Designing a minibinder against a DUF732 protein from Rhodococcus trifolii

The surface this binder covers is almost entirely helical. Aromatic and aliphatic side chains run across it, interrupted by glycines that leave low spots, with polar and charged groups around the margins. It belongs to a DUF732 domain-containing protein from Rhodococcus trifolii, and a 70-residue minibinder lies against it with two helices.

Target sequence: MEFLQYLYPGATTFVQAVSEVFPFTTEDQAQSFVGYAIGLCAVEENAGAGVVESLRETTPVEFEKNYGLAITQDVANVVVDRYGSVCEEG

Starting binder: EEEEEEEEEEEEEEIAVVRLMIAAVRIFEKLLEKIKGFPPPERRRAIPKAKRMFENMMDMIMYVKEILNQ

This is the structural model for those sequences.
């Protein structure tokens, strides 16, 4: 987690939650989850939580498309349930 | 009157999409500003990551537009 934790201090809590369902093998994998979560923060703030919820079912497809990492719906559910800690500003 | 209501809904949807585009650019700028402080090898590794995050946000915006226009 090179630079995202400096801008998004809640990323550590989020990564810990994701690690319970997805065992990271590289730092890039963890950063990919944080990057996706930052996008969800922006969607929530500007389009609303209902729109974020609509993204839940498409998250595995979009995550693999943008970050090259296949995740299950169970992992995606943790991301969509827990991204909020990343949105907290330091 | 009915046409006005449809225009107002379309304007609200466009405003949300525009706000998301502005937010995506602001996030990208913050990432690049932090990256400017890195030594050159770290910058070279970090820029592609910031670019992927920006591209991800663009894809999310396109999907949001689809959701709002249902």
């Amino acid at each position: 987690m090179e630079f995202l934790q400096y801008l998004y201090p809640g990323a550590t809590t989020f990564v810990q939650a994701v690690s319970e369902v997805f065992p990271f093998t590289t730092e890039d994998q963890a950063q990919s989850f944080v990057g996706y979560a930052i996008g969800l923060c922006a969607v929530e703030e500007n389009a609303g939580a209902g729109v974020v919820e609509s993204l839940r079912e498409t998250t595995p497809v979009e995550f693999e498309k943008n970050y090259g990492l296949a995740i299950t719906q169970d992992v995606a559910n943790v991301v969509v349930d827990r991204y909020g800690s990343v949105c907290e500003e330091g | 009157e009915e046409e006005e209501e449809e225009e107002e809904e379309e304007e609200e949807e466009e405003i949300a999409v525009v706000r998301l585009m502005i937010a995506a650019v602001r996030i990208f700028e913050k990432l690049l500003e932090k990256i400017k402080g890195f030594p050159p090898p770290e910058r070279r590794r970090a820029i592609p990551k910031a670019k992927r995050m920006f591209e991800n946000m663009m894809d999310m915006i396109m999907y949001v537009k689809e959701i709002l226009n249902q």

In the starting model, the binder's first helix reaches from target Asn46 past Ile38 to Phe3 and Tyr6. Its second helix runs from target Asp28 and Gln31, across Gly35 and Gly39, to Ser54 and Thr58. Every structure and effect described here is computed, with outcomes resting on how a predicted interface is rated, and none is measured. Each step makes one or more replacements in the template, the best design up to that point, and is compared with it.

1. What happens when L20F puts an aromatic ring on the first helix? The replacement is predicted to impair binding severely. Binder Leu20 rests against target Ala42, Val43 and Asn46, whereas with phenylalanine the complex can no longer be modelled with confidence. The ring may be too bulky, though there are no reliable new contacts to inspect. Leucine stays.

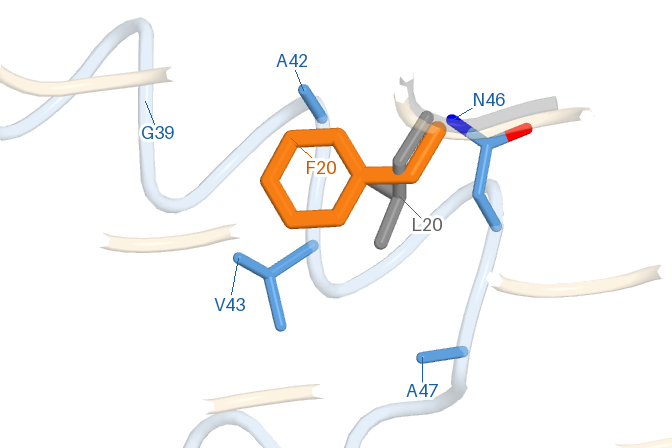
L20F near target Ala42, Val43 and Asn46, with the old side chain gray, the new one orange and target residues blue. Dashes in these pictures mark polar contacts in a single prediction; the discussion ignores those that don't recur across predictions.

2. How does K49L, exchanging a charge for a hydrocarbon, fare on the second helix? It is predicted to improve binding. Binder Lys49 forms a salt bridge with target Asp28 and a hydrogen bond to Gln31. Leucine gives these up, but still lies against Gln31 and reaches target Phe3 and Leu4. Elsewhere, binder Arg52 meets target Tyr67, and binder Ile67 meets target Val51. Covering nonpolar surface is probably worth more here than the ion pair. K49L enters the template.

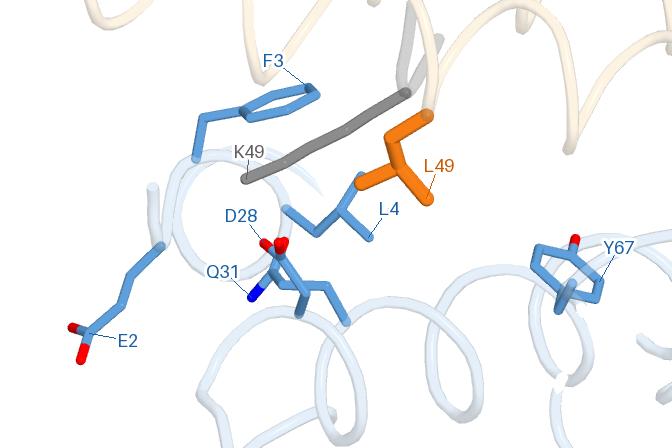
K49L with target Phe3, Leu4, Asp28 and Gln31.

3. What about an acid at position 20, with L20E? A large loss of binding is predicted. In place of leucine's contacts with target Ala42, Val43 and Asn46, there is again no trustworthy arrangement of the complex. A carboxylate would be costly to bury there, and together with step 1 this suggests that both shape and nonpolar character matter. The template is unchanged.

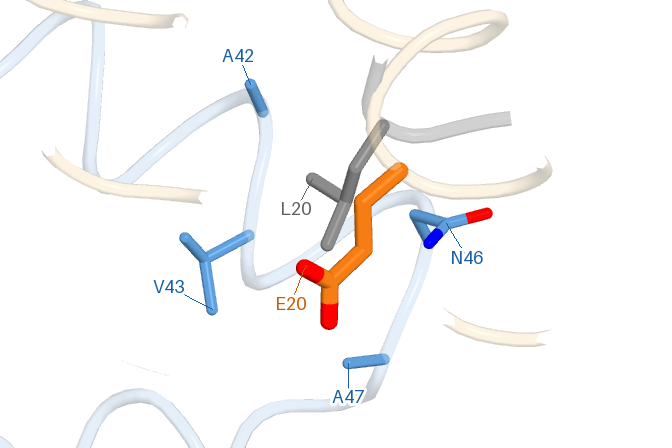
L20E beside target Ala42, Val43 and Asn46.

4. What does M53Y do in the middle of the interface? Tyrosine is predicted to impair binding. Like binder Met53, it touches target Leu4, Gly35 and Ile38, and it adds contact with Tyr67 and a hydrogen bond to the Gln31 backbone. Other contacts are reshuffled, however: binder Asn56 leaves target Tyr36, and binder Asp59 loses its hydrogen bond to target Asn66. The rigid ring may gain its own contacts at its neighbours' expense, so methionine is kept.

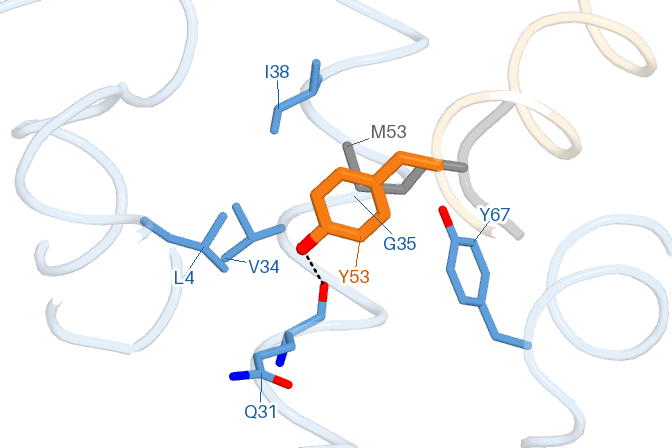
M53Y among target Leu4, Gln31, Gly35, Ile38 and Tyr67.

5. Does reversing a charge with K30D matter? Predicted binding is essentially unchanged. Binder Lys30 pairs with Glu89 in a target loop, while aspartate finds no lasting partner. Meanwhile, binder Arg19 gains a hydrogen bond to the backbone of target Asn46. The salt bridge seems to contribute little, as is common where water competes for the charges. The template keeps lysine.

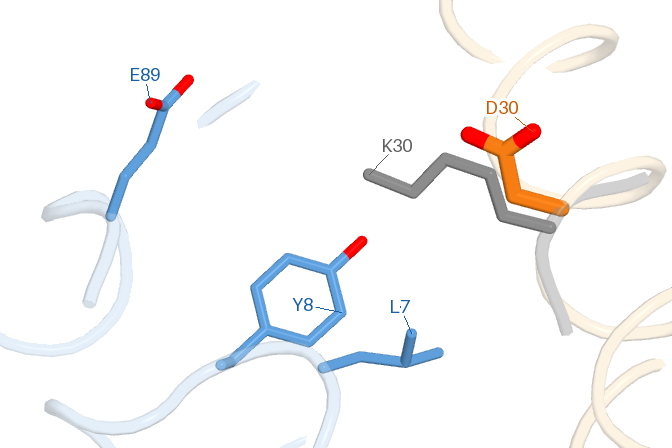
K30D near target Leu7, Tyr8 and Glu89.

6. What follows from the slightly larger side chain of A16T? The prediction is for improved binding. Binder Ala16 only grazes target Asn46, but threonine settles against target Ala47. Its short branch plausibly fills a gap at the edge, where the hydroxyl could remain in water. Although binder Ile67 slips away from target Val51, A16T is carried forward.

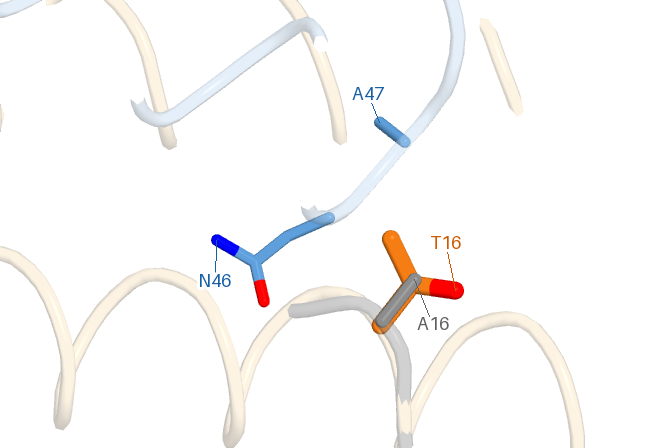
A16T next to target Asn46 and Ala47.

7. And if position 30 keeps its charge, through K30R? Binding is predicted to stay about the same. The lysine's salt bridge to target Glu89 gives way to glancing contacts between arginine and target Leu7, Tyr8 and Glu89. As in step 5, this ion pair appears dispensable. The replacement is not adopted here.

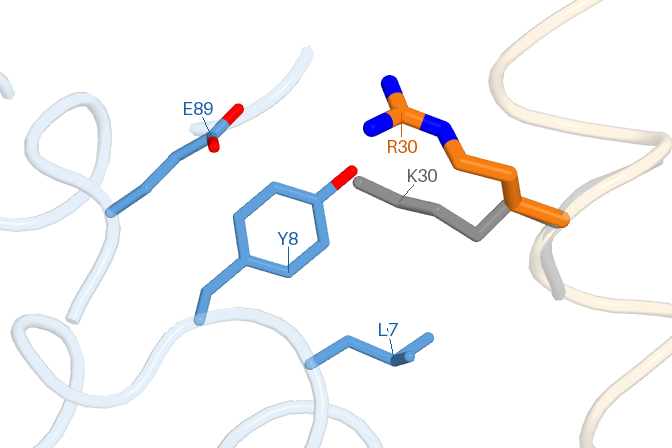
K30R with target Leu7, Tyr8 and Glu89.

8. How is a ring received over a target glycine, in M57F? It is predicted to impair binding. Binder Met57 lies on target Gly39, and phenylalanine does the same, so the contacts offer no explanation. A flexible chain may simply follow the exposed helix backbone better than a flat ring does. Met57 remains.

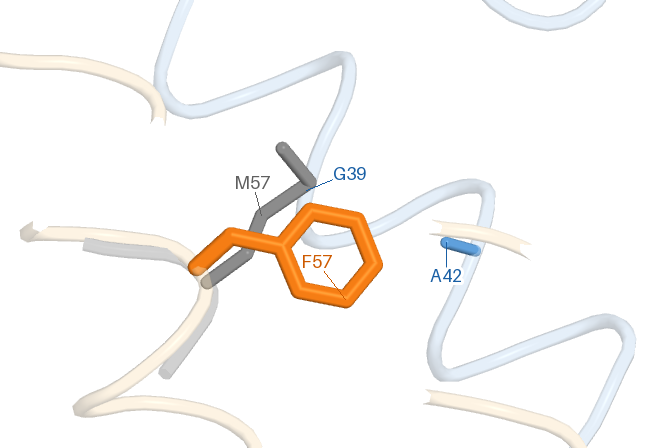
M57F by target Gly39 and Ala42.

9. What is the effect of removing an acid with D59A? Predicted binding is sharply impaired. Binder Asp59 sits near the like charge of target Glu62, but it also makes a salt bridge with Lys65 and a hydrogen bond to Asn66. Alanine merely brushes Asn66, and binder Lys30 also parts from target Glu89. The aspartate's local polar bonds apparently outweigh any repulsion, and it stays in the template.

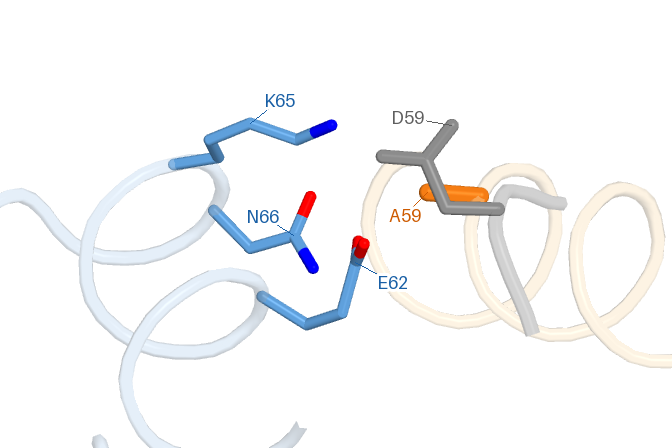
D59A facing target Glu62, Lys65 and Asn66.

10. What comes of swapping leucine and methionine in L31M/M60L? Together they are predicted to impair binding greatly. Binder residue 31 touches target Phe3 either way. Binder Met60 spans target Tyr36, Gly39, Leu40 and Val43, whereas leucine keeps Gly39 and Val43 and trades Tyr36 and Leu40 for Leu55. Losing methionine's reach is a plausible cause, but the two effects cannot be separated. Neither replacement is kept.

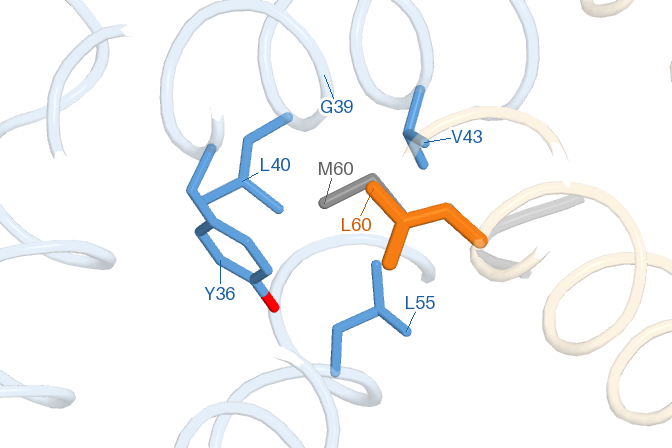
M60L with target Tyr36, Gly39, Leu40, Val43 and Leu55.

11. Does the choice of basic residue count in R52K? No appreciable change in binding is predicted. Binder Arg52 leans on target Tyr67, and lysine preserves that contact. Either long side chain seems able to lie along the ring, so the template retains arginine.

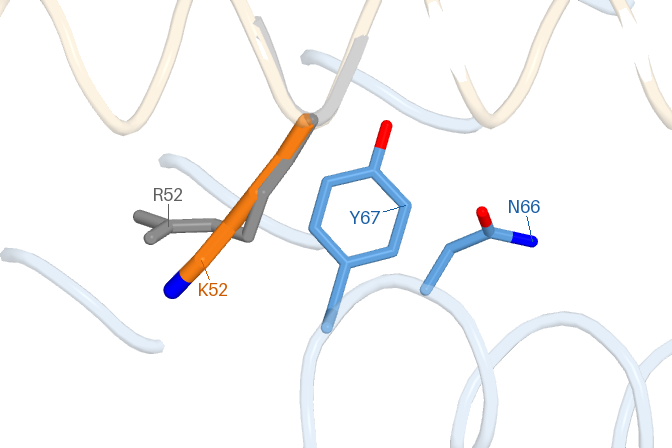
R52K beside target Asn66 and Tyr67.

12. How does L31M/K34Y play out at the target's N-terminal helix? The pair is predicted to impair binding. Binder Met31 adds target Leu4 to the Phe3 contact that leucine makes. Binder Tyr34 reaches target Tyr6 as well as Leu7, which lysine already touches, while the bridge from binder Lys30 to target Glu89 disappears. These contacts do not clearly explain the decline or show which replacement causes it. Both are set aside.

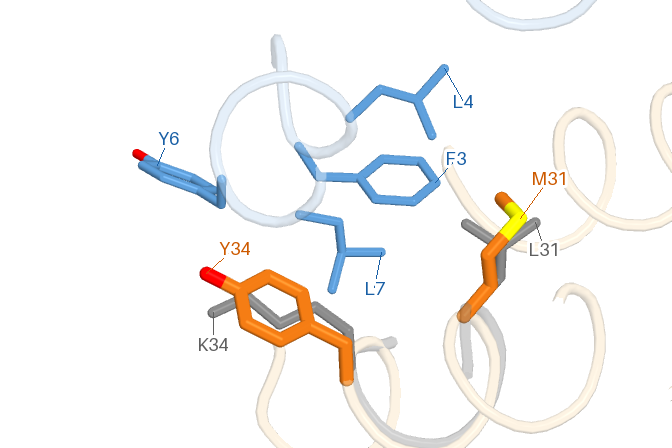
L31M/K34Y against target Phe3, Leu4, Tyr6 and Leu7.

13. What results from K30R/A46L, with one replacement on each helix? This combination is predicted to improve binding. Binder Arg30 now keeps lysine's salt bridge to target Glu89, and binder Leu46 contacts target Phe3, as alanine does, but with a larger nonpolar side chain. K30R alone is neutral on this same template in step 7, which points to Leu46, perhaps through fuller coverage of the ring. The two may also cooperate, and both join the template.

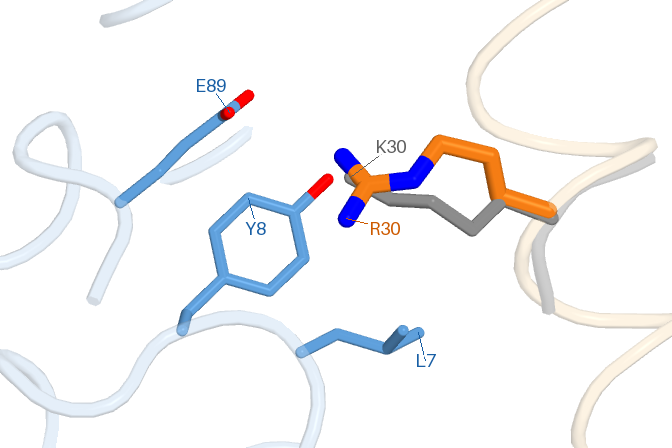
K30R with target Leu7, Tyr8 and Glu89.

14. What if position 60 takes a polar chain of similar length, with M60Q? Binding is predicted to be strongly impaired. Glutamine stays against target Tyr36 and Gly39 and hydrogen-bonds to the Tyr36 backbone, but abandons methionine's contacts with Leu40 and Val43. Binder Tyr63 loses its contact with target Leu55 and its hydrogen bond to Glu62, and binder Asn56 loses a backbone hydrogen bond to target Asn66. Read alongside step 10, this suggests a site that needs both reach and nonpolar character. Met60 is retained.

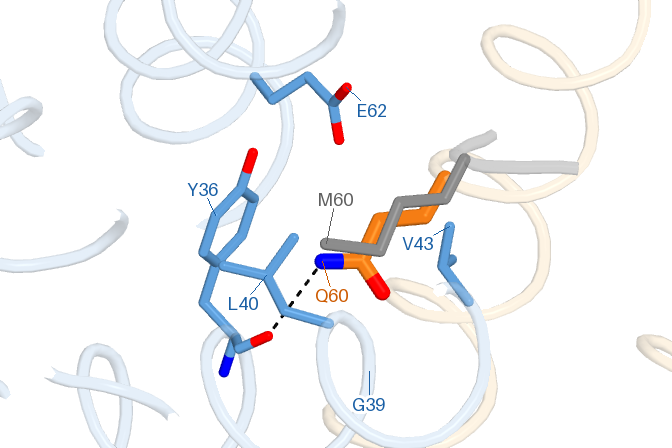
M60Q among target Tyr36, Gly39, Leu40 and Val43.

15. What does shortening a side chain with I35A do? It is predicted to impair binding. Binder Ile35 presses on target Phe3, which alanine scarcely reaches. A new salt bridge joins binder Arg45 to target Asp28, while the backbone hydrogen bond between binder Asn56 and target Asn66 is lost. Thinner coverage of Phe3 is the likely cost, and isoleucine stays.

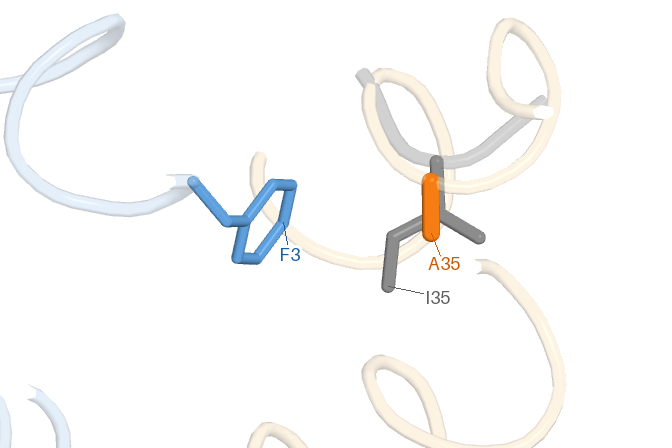
I35A beside target Phe3.

16. How do those two earlier replacements behave when combined as I35A/M57F? A large impairment of binding is predicted. Binder Ala35 again nearly loses target Phe3, and binder Phe57 takes methionine's place on target Gly39. Binder Asn56 loses its backbone hydrogen bond to target Asn66, and binder Tyr63 leaves target Thr58. Each replacement is unfavorable alone, and their costs seem to accumulate. The template stands.

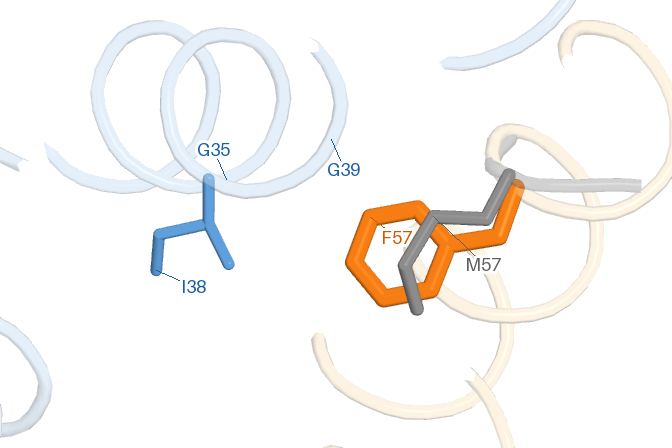
M57F with target Gly35, Ile38 and Gly39.

17. What happens when K34I puts a branched hydrocarbon in place of lysine? The model predicts heavily impaired binding. Both binder side chains touch target Phe3, Tyr6 and Leu7, so the local contacts do not account for it. Some contacts appear elsewhere, but binder Leu49 leaves target Leu4, binder Met53 leaves target Ile38, and binder Asn56 loses its backbone hydrogen bond to target Asn66. Lysine's slender, flexible chain may let the binder seat better, a reading compatible with step 12. Lys34 remains.

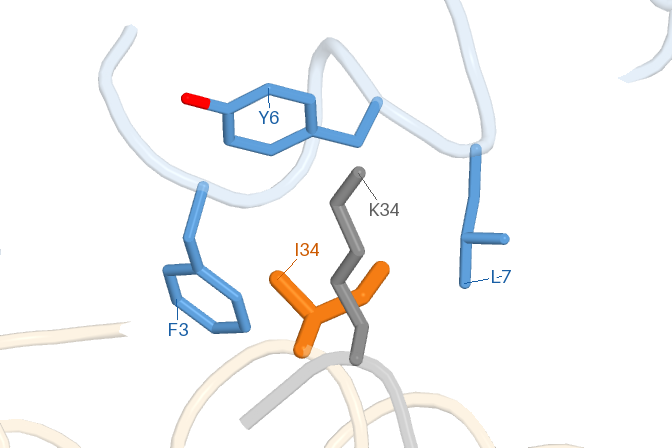
K34I against target Phe3, Tyr6 and Leu7.

18. What is the effect of L31M/Y63T, at opposite ends of the interface? The two together are predicted to impair binding markedly. Binder Met31 touches target Leu7 in addition to Phe3. Binder Thr63 keeps tyrosine's contact with target Leu55 and its hydrogen bond to Glu62, but misses Thr58. Binder Met53 also loses target Ile38, and binder Asn56 loses target Tyr36 and the backbone bond to Asn66. Removing the ring may loosen the second helix, but L31M is never tried alone and could share the blame. Neither is adopted.

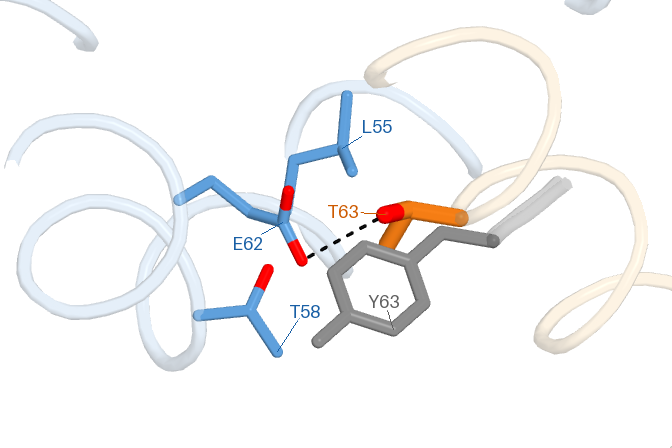
Y63T with target Leu55, Thr58 and Glu62.

The best design overall is the template from step 13, carrying A16T/K30R/A46L/K49L. Its interface is modelled with confidence, and it is predicted to bind much better than the starting design.

Final binder: EEEEEEEEEEEEEEITVVRLMIAAVRIFERLLEKIKGFPPPERRRLIPLAKRMFENMMDMIMYVKEILNQ

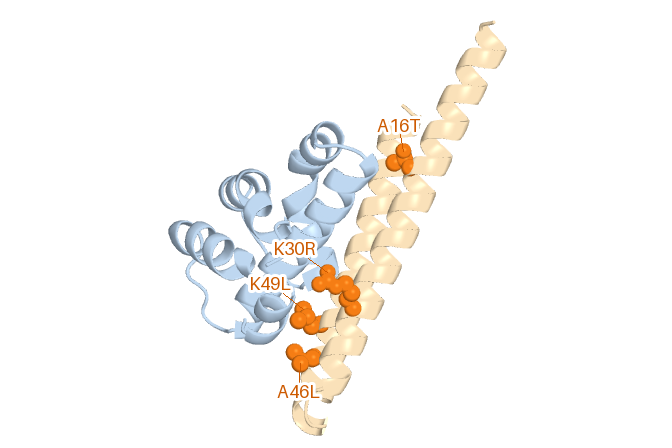
The whole final complex, with the target pale blue, the binder pale orange and the side chains that differ from the start as orange spheres.

What, then, does this target want from a binder? The predictions favor nonpolar coverage of target Phe3 and Leu4, supplied by binder Ile35, Leu46 and Leu49 alongside Leu31 and Phe38. Across the middle, over target Gly35, Gly39 and Leu40, they favor flexible methionines at binder positions 53, 57 and 60. Near target Val43 and Ala47, they favor a moderately sized aliphatic residue at binder position 20 and a small threonine at 16.

Polar groups matter selectively. The predictions support binder Asp59 facing target Lys65 and Asn66, and Lys34 lying along target Tyr6 and Leu7. Binder Tyr63 is worth keeping, though the evidence comes only from a paired replacement. Position 30 tolerates either charge, and position 52 takes either arginine or lysine.

The changes to avoid, by these predictions, are aromatic rings at binder positions 20, 53 and 57, an acid at 20, a polar amide at 60, isoleucine at 34, and trimming 35 or 59 to alanine. An added contact is most promising when the rest of the interface can stay seated around it.